# Design review: a helical minibinder against a DUF3224 protein

The target is a DUF3224 domain-containing protein from Actinomycetes.

Target sequence: MTNTFTMRTWDEKVVSGPEDGPRYAHAHATFTYSGLIEGESACDYLLYYPGEGYTGSPQTAPGFERIEGSVDGRKGSFVIRHDVAYGADGIRGTFTVVEGSGTGELAGLSGTGTIGGVSETVNYTFDHRL

The site spans the target's strand residues T6 to E12, Y49, Y86 and I91, together with two loops, G53 to T55 and V118 to E120. The binder has 64 residues and meets this surface with two helices.

Starting binder sequence: RFSSESLAEGAERYRRALRRLRRRYAALGDLSDEEAEAYREELAYLRFMYRILKRLLERFEREQ

In silico complex, binder last:
Amino acid sequence: MTNTFTMRTWDEKVVSGPEDGPRYAHAHATFTYSGLIEGESACDYLLYYPGEGYTGSPQTAPGFERIEGSVDGRKGSFVIRHDVAYGADGIRGTFTVVEGSGTGELAGLSGTGTIGGVSETVNYTFDHRL
Amino acid sequence: RFSSESLAEGAERYRRALRRLRRRYAALGDLSDEEAEAYREELAYLRFMYRILKRLLERFEREQ
């Protein structure tokens, strides 16, 4: 079983600051999960660009993602909080389940994970508890 | 709300950013070590994003 998610959409726009200087952009992305987690999700990142253009960004891209589907066969939804960065090795990051976000069979879900990848398809690990 | 238009617009924005970056640095002549590193980092990020958005757009269009 390979644990992956694949980006399906990406919609990015500046929401604060000048277009030609320090600014924040909101990116709304959707993903499809396979493996331990199966389902669909939507994620909202806040991207900080510290100056004109794209120099130095994004060193980190905090975000929240709502996932609907199943974890190890248990159905429901939950929210994770990402800490994701782009660097020399591509996308890397960690995530944590937001306490109390689980619904259905995922009520009480907790856990953490990691992500890594070099394309629109990203590998993850997930160490969870119910 | 999610359509090929947003992917196409995103890809085009990153493509234009790539062209502007390359033109800016081509005009500078010799770069300091700091400038060269900044160029490589920005270039790598822009290429990464452009490539992803182009692939997503192509997949979306195939699945229509």

All structures and binding changes described here are computed predictions, and none is an experimental measurement.

## 1. I52V

Binder I52, on helix 2, rests against target S119 and E120, and I52V shortens it by one carbon. The predicted outcome for engagement of the target is no real change, so the starting design remains the running best.

Valine only grazes target M7, S119 and E120. The extra carbon of isoleucine apparently contributes little.

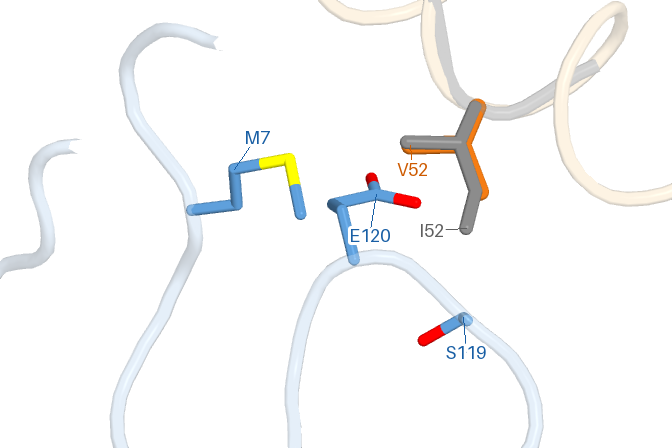
I52V beside target M7, S119 and E120, with the old side chain in gray, the new one in orange and target residues in blue. Only one of the repeated predictions is pictured each time, with dashes for its possible hydrogen bonds; the text follows the consensus of the predictions, so the two can differ.

## 2. E42D, L46F and F48R

All three mutations lie on helix 2. Binder E42 hydrogen-bonds to target T55 and the Y54 backbone, binder L46 leans on that same tyrosine, and binder F48 covers target Y86, I91 and V118. With this variant, binding is expected to fall sharply relative to the running best, and it is dropped.

The binder can no longer be placed reliably, so its new contacts are unknown. Putting charged arginine on a hydrophobic patch is a plausible cause, though the bulkier phenylalanine or shorter aspartate may contribute.

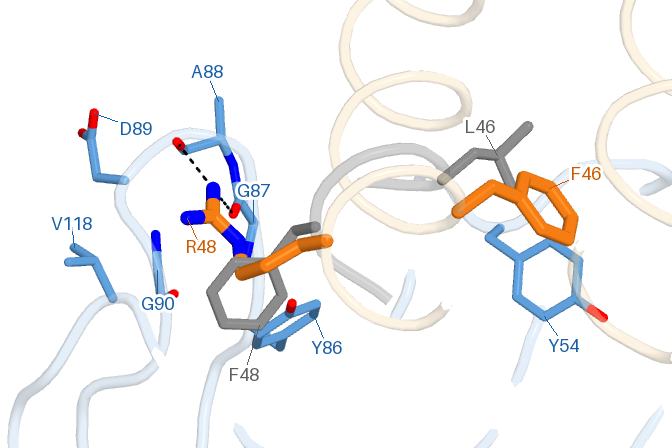
F48R and L46F, shown with target Y54, Y86 and V118.

## 3. R13P

Binder R13, on helix 1, only brushes target E12 and here becomes proline. Per the model, R13P probably impairs recognition of the target, so arginine stays.

Proline makes no lasting contact. Elsewhere, binder Y45 trades target S57 and P58 for Q59, and binder F2 leaves target T30. Proline lacks the amide hydrogen that a helix needs, so a distorted helix could explain these distant shifts.

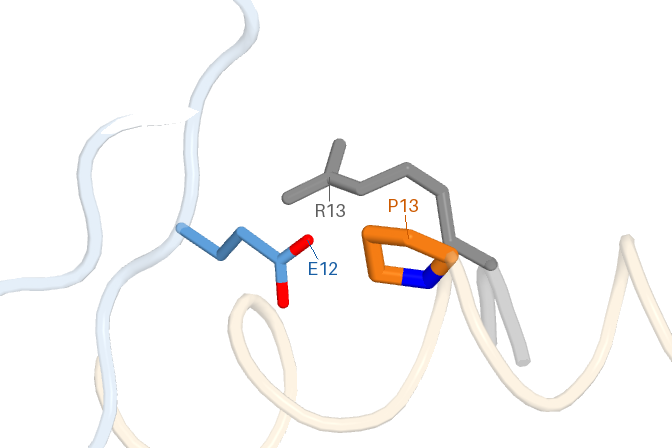
R13P, shown with target E12.

## 4. R13K, A44I and I52K

This step changes binder R13, near target E12; binder A44, whose helix 2 backbone hydrogen-bonds to target Y86; and binder I52, against target S119 and E120. The bottom line is much poorer predicted binding, and none of the three is kept.

Binder K13 skims target E12 and Y54, while binder I44 has only a faint contact with target Y86 in place of the hydrogen bond. Binder K52 lies against target M7 and E120 without forming a salt bridge. The lost bond and a charge beside methionine are both possible costs, but their effects cannot be separated.

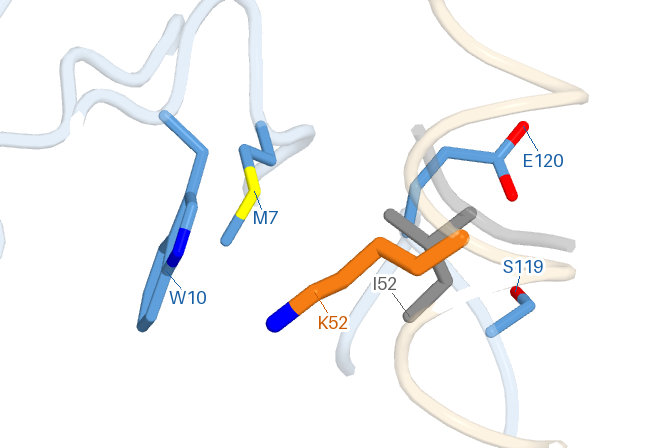
I52K among target M7, W10, S119 and E120.

## 5. S6A

Binder S6 sits early in helix 1 against target D11, and S6A removes its hydroxyl. The computed outcome for target engagement is an improvement, and this variant becomes the running best.

Alanine keeps the contact with target D11, while binder F2 leaves target T9 and T30. The contacts do not explain the gain. Alanine may help by favoring the helix, or by sparing a hydroxyl the cost of shedding water.

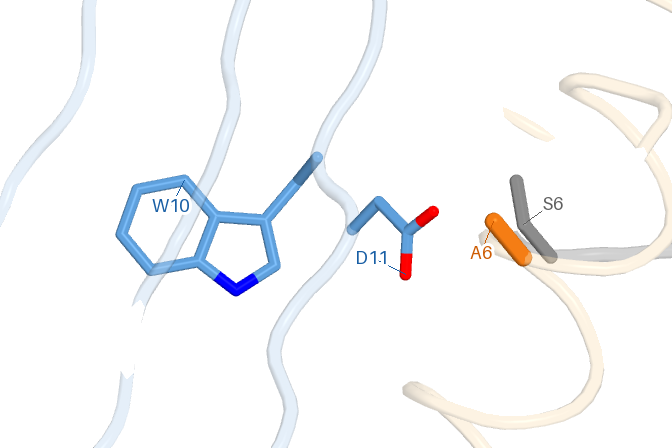
S6A next to target W10 and D11.

## 6. S3P, A17G and I52T

On helix 1, binder S3 touches target T9 and binder A17 touches target Y54. Binder I52 still meets target S119 and E120. Once S3P, A17G and I52T are made, binding is expected to stay about level with the running best, which is retained.

Proline keeps the contact with target T9, glycine scarcely reaches target Y54, and threonine holds target E120. Binder L7, Y45 and F48 gain contacts with target W10, Y49 and S119, respectively, which may offset the losses. Proline is probably tolerated here because the first turn of a helix does not need its amide hydrogen.

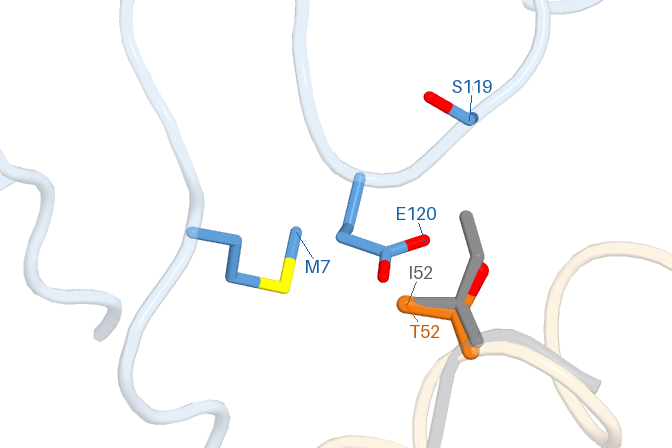
I52T, shown with target M7, S119 and E120.

## 7. R1L, R13K and L56F

In the running best, binder R1 in the opening loop forms a salt bridge with target D11, and binder R13 hydrogen-bonds to the target E12 backbone. Binder L56, on helix 2, contacts target M7 and E120. According to the model, the three mutations probably impair recognition severely, and they are set aside.

No dependable bound arrangement emerges. Leucine cannot keep the salt bridge and phenylalanine may crowd the target strand, but neither explanation is tested alone.

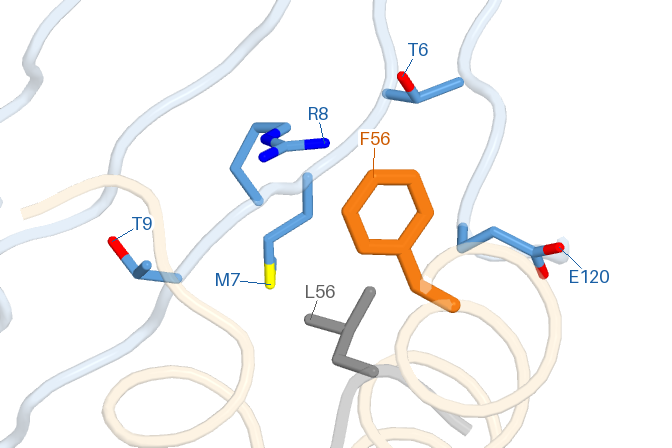
L56F, shown with target T6, M7, R8, T9 and E120.

## 8. A6V, Y14I and F48S

Binder A6 touches target D11, and binder F48 covers target Y86, I91 and V118. Binder Y14, on helix 1, hydrogen-bonds to target E12 and Y49 and lies against target Y54. The net result is far poorer modelled binding, and the running best stands.

Valine still meets target D11, but isoleucine has no stable partner and serine only grazes target V118. Binder A44 loses its bond to target Y86, and binder R13 shifts to a salt bridge with target E12 and a hydrogen bond with target Y54. Losing two well-seated aromatic rings probably outweighs those new interactions.

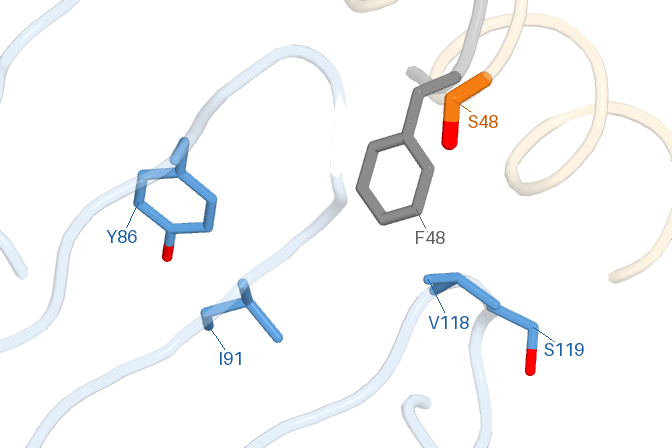
F48S facing target Y86, I91, V118 and S119.

## 9. R1Y, Y45W and F48Y

Binder R1 pairs with target D11, binder Y45 on helix 2 lies against target Y54, S57 and Y86, and binder F48 occupies the hydrophobic patch. The predicted outcome of these mutations for target engagement is a loss, so they are not carried forward.

Binder Y1 has no persistent contact. Binder W45 and Y48 keep the earlier partners, and the tryptophan adds target P58. The missing salt bridge or a hydroxyl in nonpolar surroundings could account for the decline.

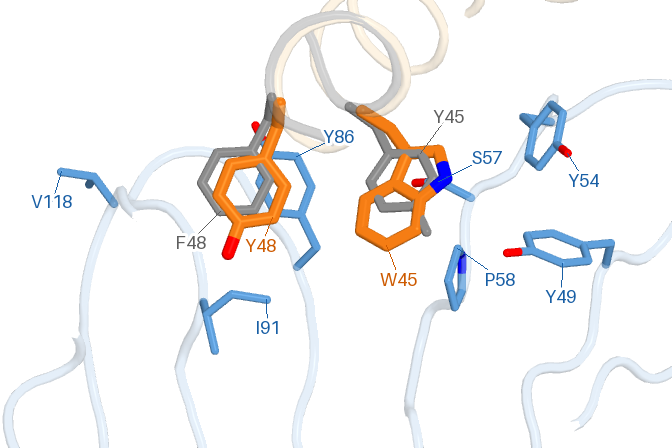
Y45W and F48Y, shown with target Y54, S57, P58, Y86, I91 and V118.

## 10. L53H

Binder L53, on helix 2, sits against target W10. With L53H, binding is expected to decrease relative to the running best, so leucine stays.

Histidine still touches target W10, while binder L7 loses target T9. The polar imidazole is probably a poorer partner than leucine for this tryptophan, even though the contact persists.

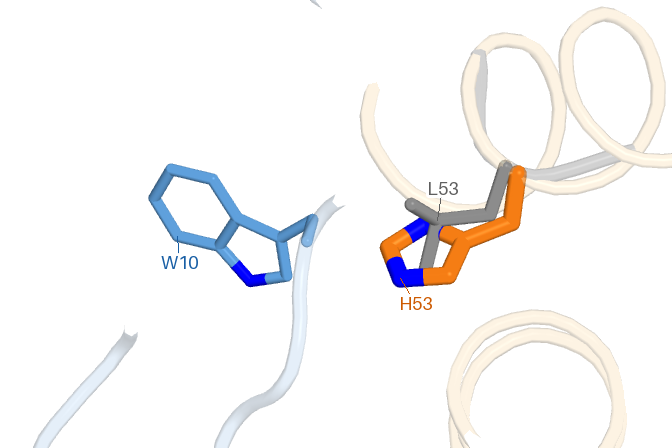
L53H beside target W10.

## 11. R1K, L7M and Y14Q

These mutations replace binder R1, paired with target D11; binder L7, on helix 1 against target T9; and binder Y14, which engages target E12, Y49 and Y54. Per the model, they probably weaken recognition greatly, and the running best is unchanged.

None of the new side chains holds a steady contact. Binder A6 and A17 also lose target D11 and Y54, although new contacts include a salt bridge from binder R24 to target E52. Helix 1 seems to lose its seating, consistent with an anchoring role for its tyrosine, though all three mutations may contribute.

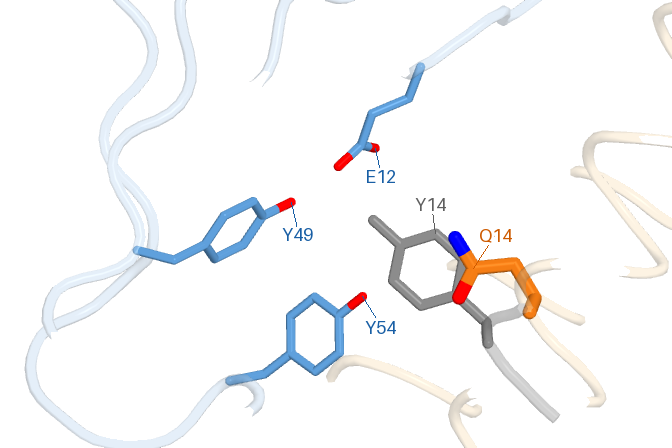
Y14Q, shown with target E12, Y49 and Y54.

## 12. I52V

Binder I52, against target S119 and E120, again becomes valine, now with S6A present. The bottom line is that predicted binding is essentially unaffected, and the running best keeps isoleucine.

Valine contacts target E120 alone. Binder L7 and F48 gain target W10 and S119, and binder E63 forms a salt bridge with target R8. Additional contacts evidently do not guarantee a better prediction.

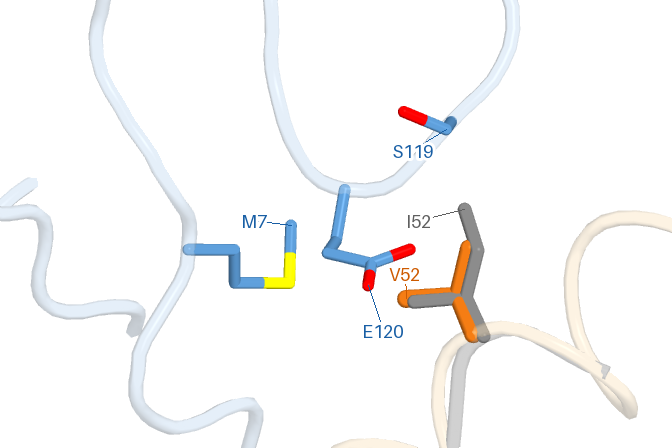
I52V in the S6A background, shown with target M7, S119 and E120.

## 13. E42D, L46I and F48M

Binder E42 hydrogen-bonds to the backbone of target Y54 and T55, binder L46 touches target Y54, and binder F48 covers target Y86, I91 and V118. The computed outcome for engagement is little or no change, and the running best stays.

Aspartate touches target T55 and bonds to the G56 backbone, while isoleucine and methionine keep their predecessors' partners. Since step 2 also contains E42D, its large loss more likely involves L46F, F48R or both.

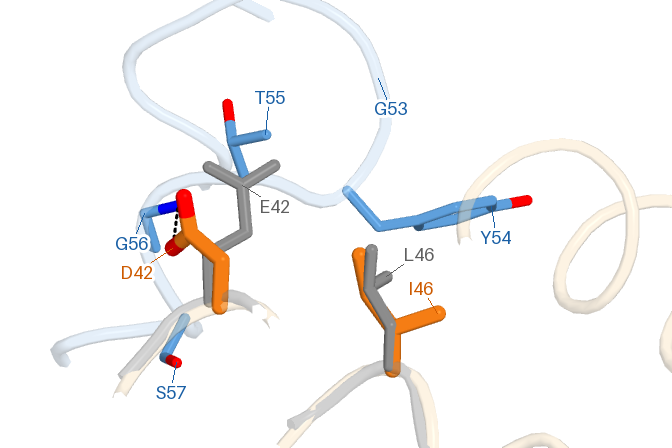
E42D and L46I along the target loop from G53 to S57.

## 14. E42N

Binder E42, which both bonds to and rests on target Y54 and T55, becomes the shorter, neutral asparagine. Binding is expected to decrease relative to the running best, and glutamate is retained.

Asparagine keeps only a hydrogen bond to the target Y54 backbone. Similarly short aspartate is tolerated alongside other mutations in step 13, so the carboxylate may matter more than length, perhaps as a better acceptor for the loop's amides.

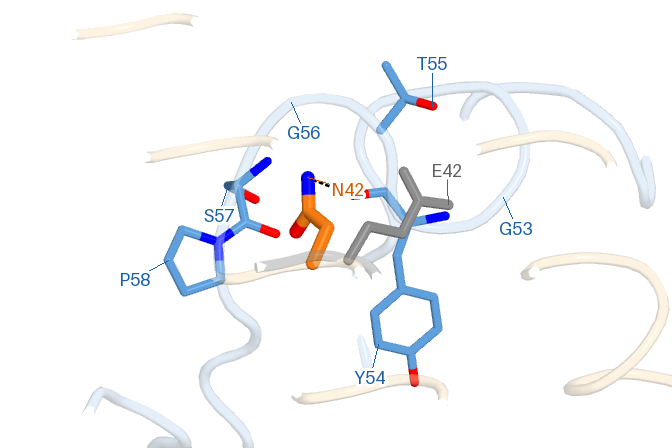
E42N beside the target segment from G53 to P58.

## 15. R13Y

Binder R13, hydrogen-bonded to the target E12 backbone, becomes tyrosine. In the model, R13Y probably impairs recognition severely, so it is dropped.

Tyrosine touches and hydrogen-bonds to target E12, but binder A6 loses target D11 and binder Y14 loses target Y54. Binder E9 also approaches the like-charged target D11. The ring may displace helix 1, at a cost that new contacts from binder R20 and R24 do not repay.

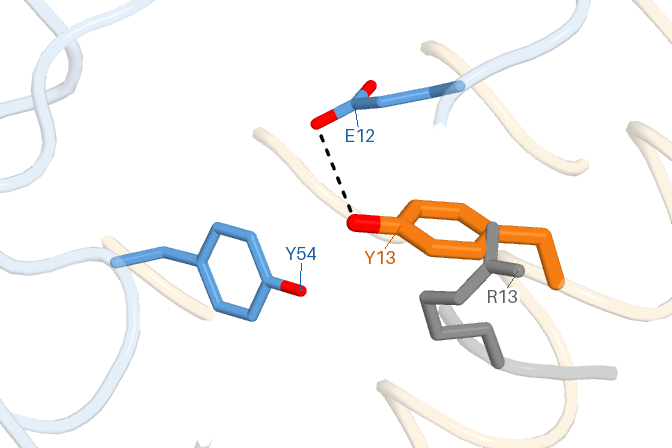
R13Y, shown with target E12 and Y54.

## 16. I52V, L56V and F60K

On helix 2, binder I52 meets target S119 and E120, binder L56 meets target M7 and E120, and binder F60 has no regular partner. The bottom line on these mutations is improved predicted binding, and the variant becomes the running best.

Binder V52 contacts target M7, S119 and E120, binder V56 contacts target M7, R8 and E120, and binder K60 hydrogen-bonds to the target R8 backbone. Binder L7, Y45 and R55 gain packing against target W10, Y49 and E120, respectively. Smaller side chains may let the helix settle closer while lysine adds a polar link. I52V alone is neutral, so the gain probably needs L56V, F60K or both.

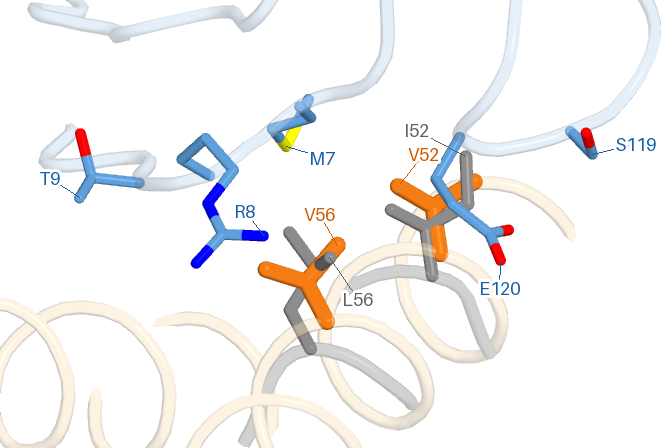
L56V and I52V among target M7, R8, T9, S119 and E120.

## The resulting design

The best design overall carries S6A, I52V, L56V and F60K. It is predicted to bind better than the starting design, and its interface is modelled with confidence.

Final binder sequence: RFSSEALAEGAERYRRALRRLRRRYAALGDLSDEEAEAYREELAYLRFMYRVLKRVLERKEREQ

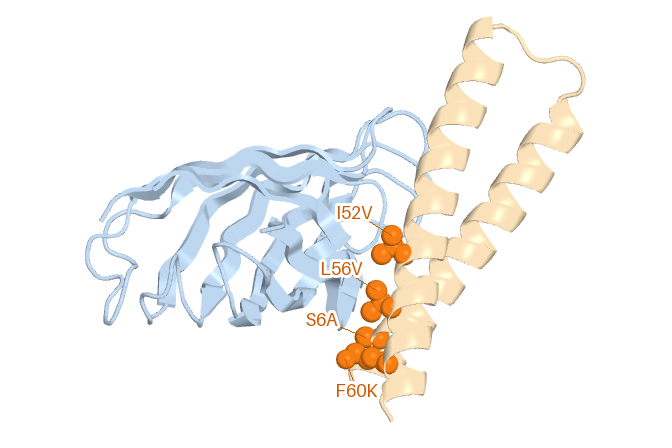
The final complex, with the target in pale blue, the binder in pale orange and side chains that differ from the start as orange spheres.

## What this target wants from a binder

The predictions favor a largely hydrophobic center. Binder Y14 supplies a ring for target Y54 and a hydroxyl for target E12 and Y49. Binder position 48 suits phenylalanine or methionine over target Y86, I91 and V118. The evidence at both positions comes from combined mutations. Binder Y45 and an aliphatic residue at 46 also meet target Y54, while binder M49 and L53 cover target W10.

Around this center, the predictions favor alanine at binder position 6, a carboxylate at 42, arginine at 13 and probably at 1, and valines at 52 and 56 combined with lysine at 60.

They disfavor proline or tyrosine at binder position 13, asparagine at 42 and histidine at 53. With less certainty about the individual causes, they also argue against replacing binder Y14, or using arginine or serine at 48, isoleucine at 44, lysine at 52 or phenylalanine at 56.